A binder at this site on an HK97 gp10 family phage protein from Bacillota faces a mixed chemical problem. It must pair with the backbone of an exposed strand, cover the aliphatic side chains of a neighboring helix, and accommodate the acidic residues among them. All structures and effects on binding described here are computed, from a model's assessment of each interface, and none is measured.

Target sequence: MSRLQIVVQSEIDKIKNQLPDRAIRVSNVLRDSVFHVMAGGGVSAPYEPPGVRTGYYRNSFVPSAESSGNNHISRVSSDCFYGDYLEGGTSKMEPRPHCERIAEDALLQAISIYSEPYI

Starting nanobody (VHH) sequence: QVQLQESGGGLVQAGGSLRLSCTTSGLTSRIRIASWFRQAPGEEREFVGAITARRGKTDYADSVKGRFTISRDNAKNTFYLQMNSLKTEDTAVYYCAAYVRISPTEYIYKVYWGQGTQVTVSS

Predicted structure:
């Protein structure tokens, strides 16, 4: 199965005790953005984000974060087997692209988190 | 890879206006968000505002709302920060940043920063 991931990578040359915590917060913002983008009920129109029926796909997105030196990674990922089919479509189904919208929604909030004063 | 260069900084009197430019090059079609930050001496870097590449949605820090406007000119690969009603507390080095999709097949995003341009607001 293909694995869908949305990854935000930051390099910050001023390391504070709070940077790993901020990466975790941004990973949770990515997960929240999954819910913001996939909020409609039923079957969505082609080229719109997927609608929500049971919530299984939407709930399959797991946030994670990792930090190494100045490099901080925030991620949300899904192992749902049909996620790639929704994103890119199939020969029988028009795509329901959603990953870029999720990333854009999350990145606006992530910028604010990384810009908070460091204490 | 995307390169960013700020320009348009300088000395301006309080109440005045200034427009900063962020000229981008490289894989500019992969830019998803452009943003402006600033850093005053002895302070941490502060978010100023951002604009999304596809939808053109903007967001601004409360301290600049109504005074600053972000816009873009895709033909020139340039993002702008229009600063009006400038105050002495707006004195800072202004940085542009771009959040770029770095893989054609995966949803991986990385931030690239410019080198900064100084804005000094005198009373």

Residues are numbered sequentially along each chain, without an antibody numbering scheme. Initially, binder Y107 and Y109 in CDR3 form backbone hydrogen bonds with the target strand at V7 and Q9. Binder R32, R54 and R101 form salt bridges with target E100, while binder I33, F37, F47 and Y99 cover the helix around target L107, L108 and I111. Every substitution is in the binder, and each mutant is compared with the parent sequence, the best design up to that point.

## Mutant 1

With I33V, R54K, R55G and Y107P, predicted binding is greatly reduced. The model cannot place the binder reliably, so the new contacts are unknown. In the parent, binder I33 rests on the target helix, CDR2 residues R54 and R55 meet target E100 and R101 respectively, and binder Y107 pairs with target V7. No single substitution can be blamed.

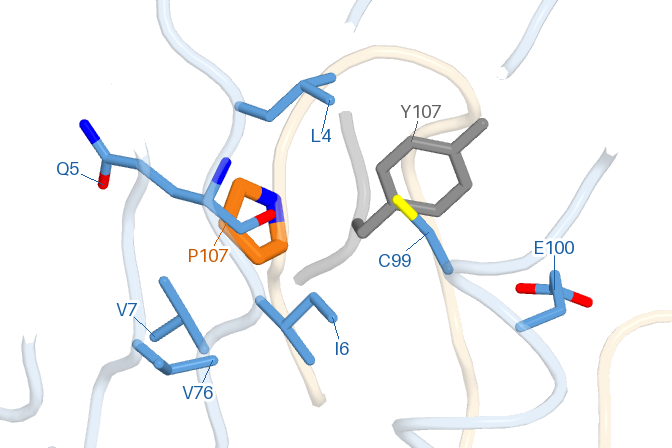
Y107P overlaid on the parent pose near target I6, V7 and E100, with the old side chain gray, the new one orange and target residues blue. Throughout, dashed lines are the polar contacts of just the one model drawn; the text follows the consensus of the predictions, so the two can differ.

## Mutant 2

The T52Y, R101H mutant scores far below the parent sequence. No dependable pose emerges. A tyrosine may crowd the place where CDR2 residue T52 touches target L108, and a shorter, mostly neutral histidine is unlikely to preserve binder R101's salt bridge with target E100.

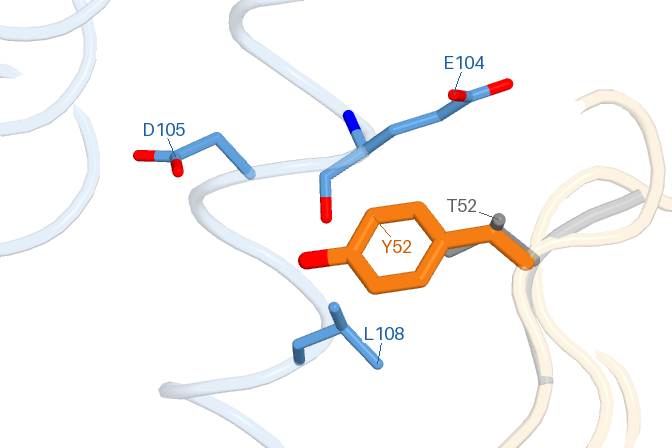
T52Y overlaid on the parent pose beside target E104, D105 and L108.

## Mutant 3

S35Y, R101S, I108L and Y109L together are expected to hurt severely. The binding mode becomes uncertain. Serine removes binder R101's charge, and leucine replaces the Y109 ring that lies against target I6, A103 and L107. Position 35, which grazes target I111, gains bulk, and position 108 changes shape against target V7. Any of these could contribute.

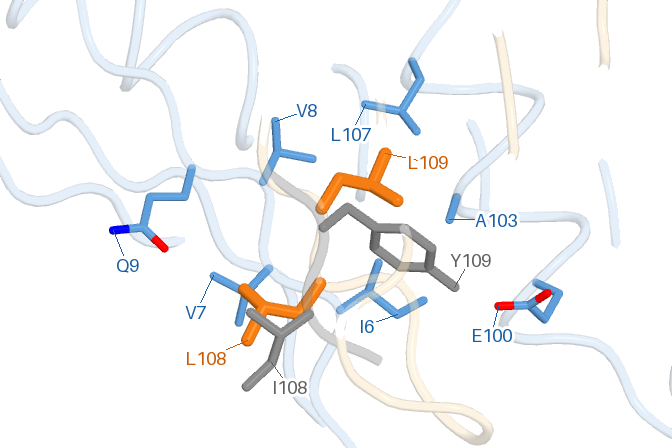
Y109L and I108L overlaid on the parent pose among target I6, V7, Q9, A103 and L107.

## Mutant 4

I33V with Y107P leaves predicted binding essentially unchanged. Binder V33 keeps target L107 and L108, trading E104 for I111. Proline, which has no backbone NH, loses the pairing with target V7 and touches only A103. A new salt bridge from binder K57 to target D105 may compensate. Mutant 1 includes both substitutions, so its decline apparently requires R54K, R55G or both.

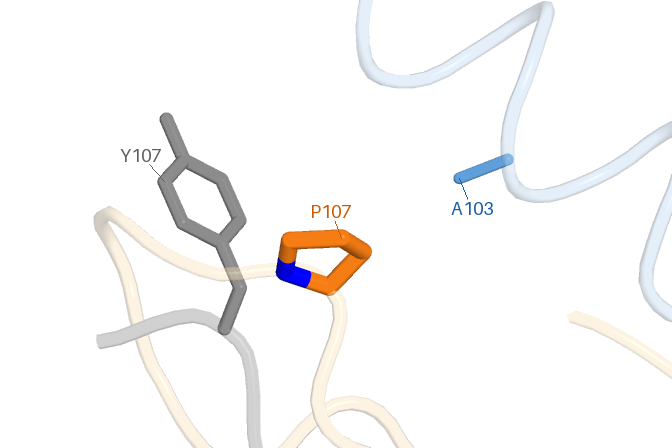
Y107P beside target A103, with the parent binder overlaid on the new pose.

## Mutant 5

Combining R101L and Y109I sharply reduces predicted binding. The model finds no convincing arrangement. Binder R101 and Y109 both make polar contacts with target E100 in the parent, and aliphatic replacements can make neither. Loss of the charge at 101, the ring at 109, or both may be responsible.

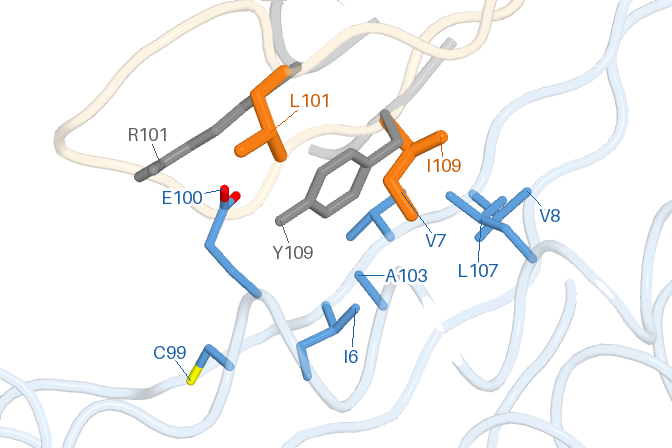
Y109I and R101L overlaid on the parent pose near target I6, E100, A103 and L107.

## Mutant 6

The I33T, R55N mutant scores below the parent sequence. Its pose is unresolved. Threonine brings a hydroxyl toward target L107 and L108, which may suit them poorly. Asparagine removes a positive charge near target R101, but also shortens the side chain that leans on it, and any electrostatic relief appears insufficient.

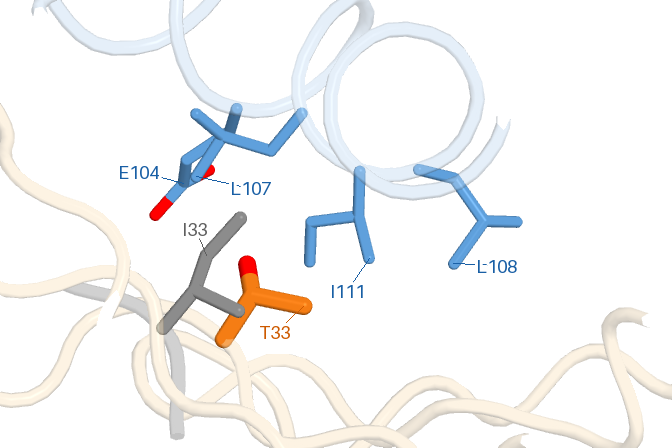
I33T near target E104, L107, L108 and I111.

## Mutant 7

Y99V and I108N together score about level with the parent sequence. In CDR3, V99 still reaches target L107 and I111, and N108 still lies against target V7. Binder V111 gains a backbone hydrogen bond to target Q9, while binder F47 leaves target I111. A smaller hydrophobic residue thus appears adequate at position 99.

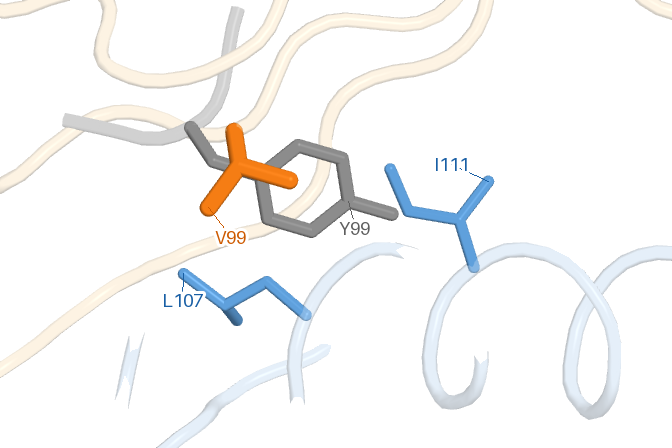
Y99V against target L107 and I111.

## Mutant 8

Y107P alone makes little difference to predicted binding. The tyrosine's packing on target L4, I6, E87, C99 and E100 and its hydrogen bonds to V7 and E87 give way to contact with A103. Salt bridges appear from binder R54 to target E104 and binder K57 to target D105, suggesting that CDR2 offsets the loss.

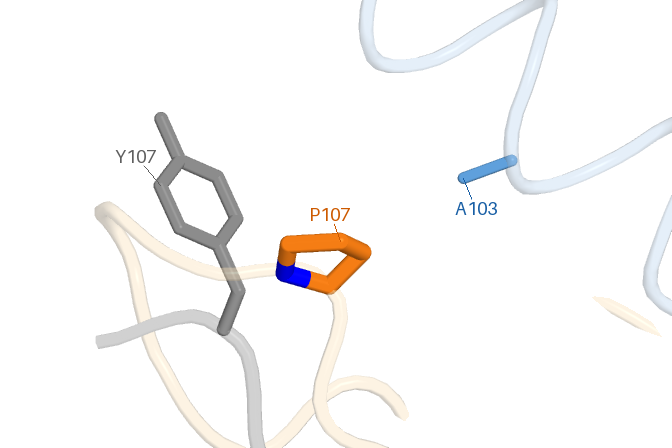
Y107P alone next to target A103, with the parent binder overlaid on the new pose.

## Mutant 9

Predicted binding holds steady with R54V, Y99W, Y107W and I108Y. Binder V54 gives up the salt bridge to target E100 but packs and forms a backbone hydrogen bond at target E104. Binder W99 extends to target V8, W107 keeps the pairing with target V7, and Y108 hydrogen bonds to target Q9. The larger rings fit without net benefit, and the charge at 54 seems dispensable.

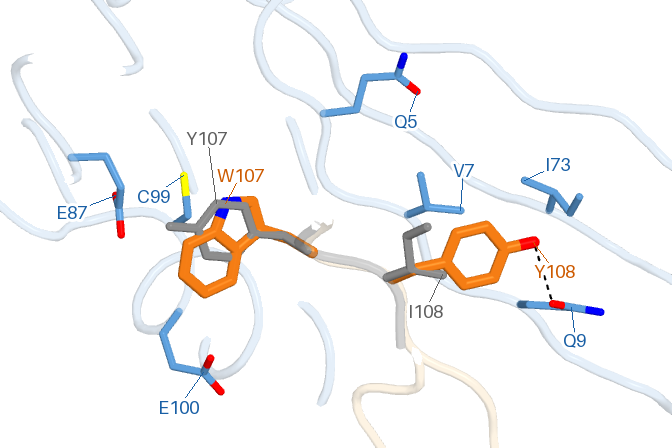
Y107W and I108Y beside target V7, Q9, E87, C99 and E100.

## Mutant 10

The set R32L, S35F, R54Y and Y99F is expected to hurt greatly. The complex cannot be modelled with confidence. Replacing binder R32 and R54 strips positive charge from around target E100, and F35 adds bulk near target I111. Because positions 54 and 99 accept other residues, R32L and S35F are the likelier causes, though neither is isolated.

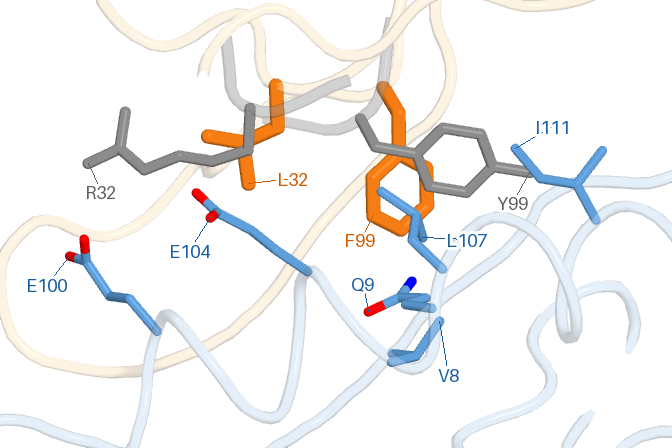
Y99F and R32L near target V8, E100, E104, L107 and I111.

## Mutant 11

V111Q improves predicted binding. This CDR3 position only brushes the target strand, at Q9 and S10 before and Q9 afterward, while binder R54 gains a backbone hydrogen bond to target E104. Glutamine may suit the polar end of the strand better than valine, but the contacts do not clearly explain the gain. This mutant becomes the parent sequence.

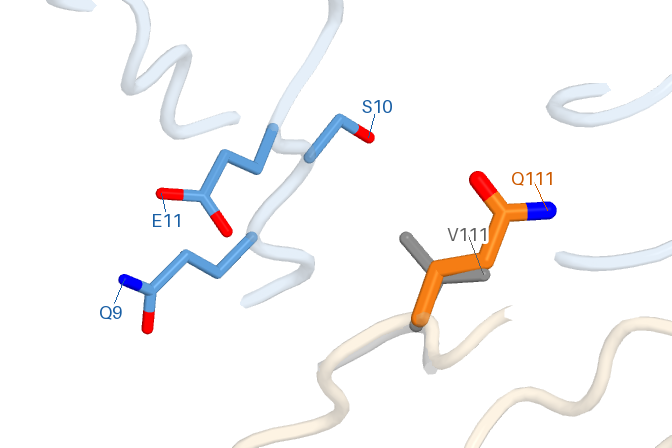
V111Q beside target Q9, S10 and E11.

## Mutant 12

With Y99N and Y107L, predicted binding is reduced. Binder Y99 now contacts target V8, L107 and I111 and hydrogen bonds to S10, whereas asparagine retains only L107. Leucine at binder 107 loses the hydrogen bonds to target V7 and E87, and binder Y109 loses its bond to target E100. Since position 107 earlier tolerates even proline, a polar residue on the hydrophobic patch at position 99 is the more plausible cause.

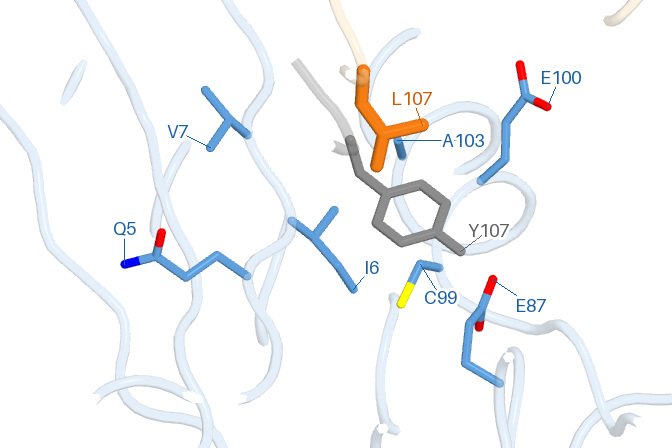
Y107L among target I6, V7, E87, C99 and E100.

## Mutant 13

A53V plus Y107F is expected to help. Binder F107 preserves the tyrosine's packing and its pairing with target V7, giving up only the hydrogen bond to target E87. CDR2 position 53 remains at the fringe of target E104. Binder Q111 and W113 gain hydrogen bonds to the backbone of target E11, which may secure the end of the strand. The substitutions cannot be credited separately, and both are carried forward.

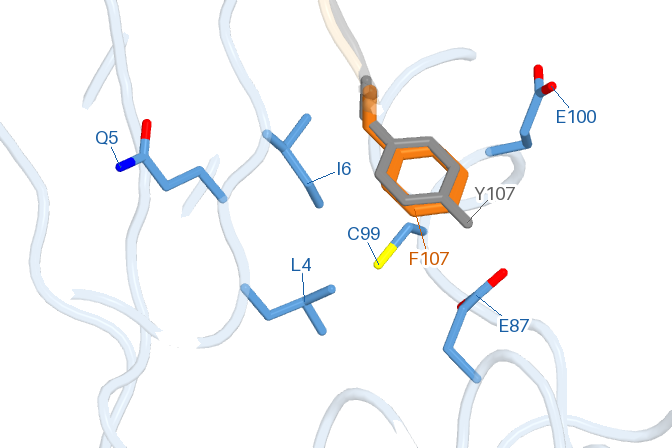
Y107F against target L4, I6, E87, C99 and E100.

## Mutant 14

The I33V, A34T, R54P, Y109F mutant scores above the parent sequence. Binder F109 loses the hydrogen bond to target E100 but packs against it and I6, keeping its other contacts. In CDR1, V33 retains target L107 and T34 makes no steady contact. P54 gives up the salt bridge to target E100, while binder T52 and R55 gain hydrogen bonds to target E104 and R55 pairs with target D105. Proline may favor this CDR2 arrangement, although its contribution is not isolated. All four substitutions enter the parent sequence.

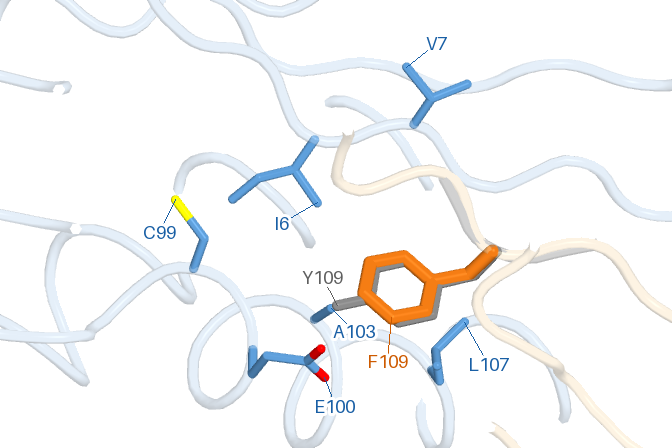
Y109F among target I6, V7, E100, A103 and L107.

## Mutant 15

V53A, F107Y, F109Y and Q111V together greatly reduce predicted binding. The restored tyrosines recover their hydrogen bonds to target E87 and E100, so those bonds appear insufficient to offset the losses. Binder positions 111 and 113 release the backbone of target E11, and binder R55 loses target D105. The result supports the replaced residues as a group, with only Q111 tested alone.

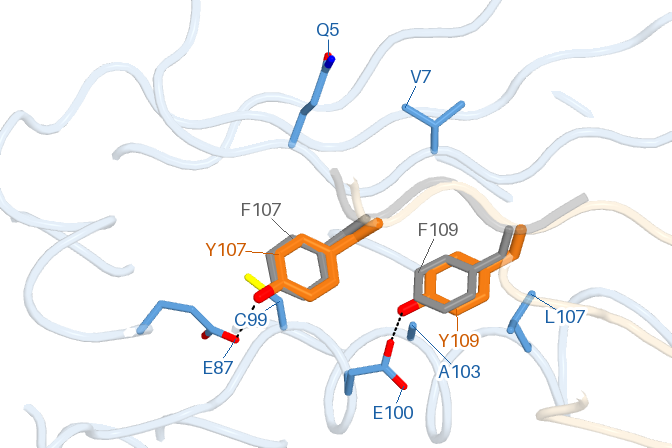
F109Y and F107Y near target V7, E87, E100, A103 and L107.

## Final design and site preferences

Mutant 14 is the best design overall. It carries I33V, A34T, A53V, R54P, Y107F, Y109F and V111Q, has a confidently modelled interface, and scores far above the starting nanobody.

Final sequence: QVQLQESGGGLVQAGGSLRLSCTTSGLTSRIRVTSWFRQAPGEEREFVGAITVPRGKTDYADSVKGRFTISRDNAKNTFYLQMNSLKTEDTAVYYCAAYVRISPTEFIFKQYWGQGTQVTVSS

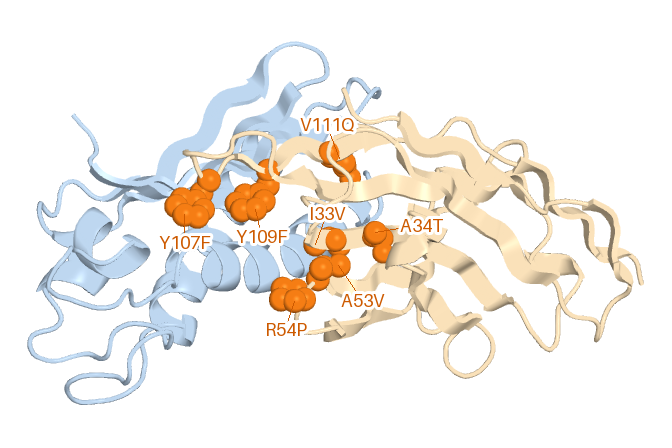
The final complex, with the target pale blue, the binder pale orange and side chains that differ from the start as orange spheres.

The predictions favor a CDR3 that pairs with the target backbone at V7 and Q9 and continues hydrogen bonding to E11, with glutamine at binder 111. Phenylalanines at binder 107 and 109 cover target I6 and the adjacent helix without needing hydroxyls. Position 107 is permissive, whereas position 109 is best kept aromatic.

On the helix, the predictions favor hydrophobic side chains at binder 33 and 99, supported by framework F37 and F47, over target L107 and I111. The acidic residues call for binder R32 and R101 at target E100, and binder T52, R55 and K57 around target E104 and D105. Position 54 needs no charge.

Changes to avoid are removal of binder R32, R55 or R101, aliphatic residues at 109, polar residues such as threonine at 33 or asparagine at 99, and bulky rings at 35 or 52. Each occurs only alongside other substitutions in lower-scoring mutants, so these cautions remain inferences.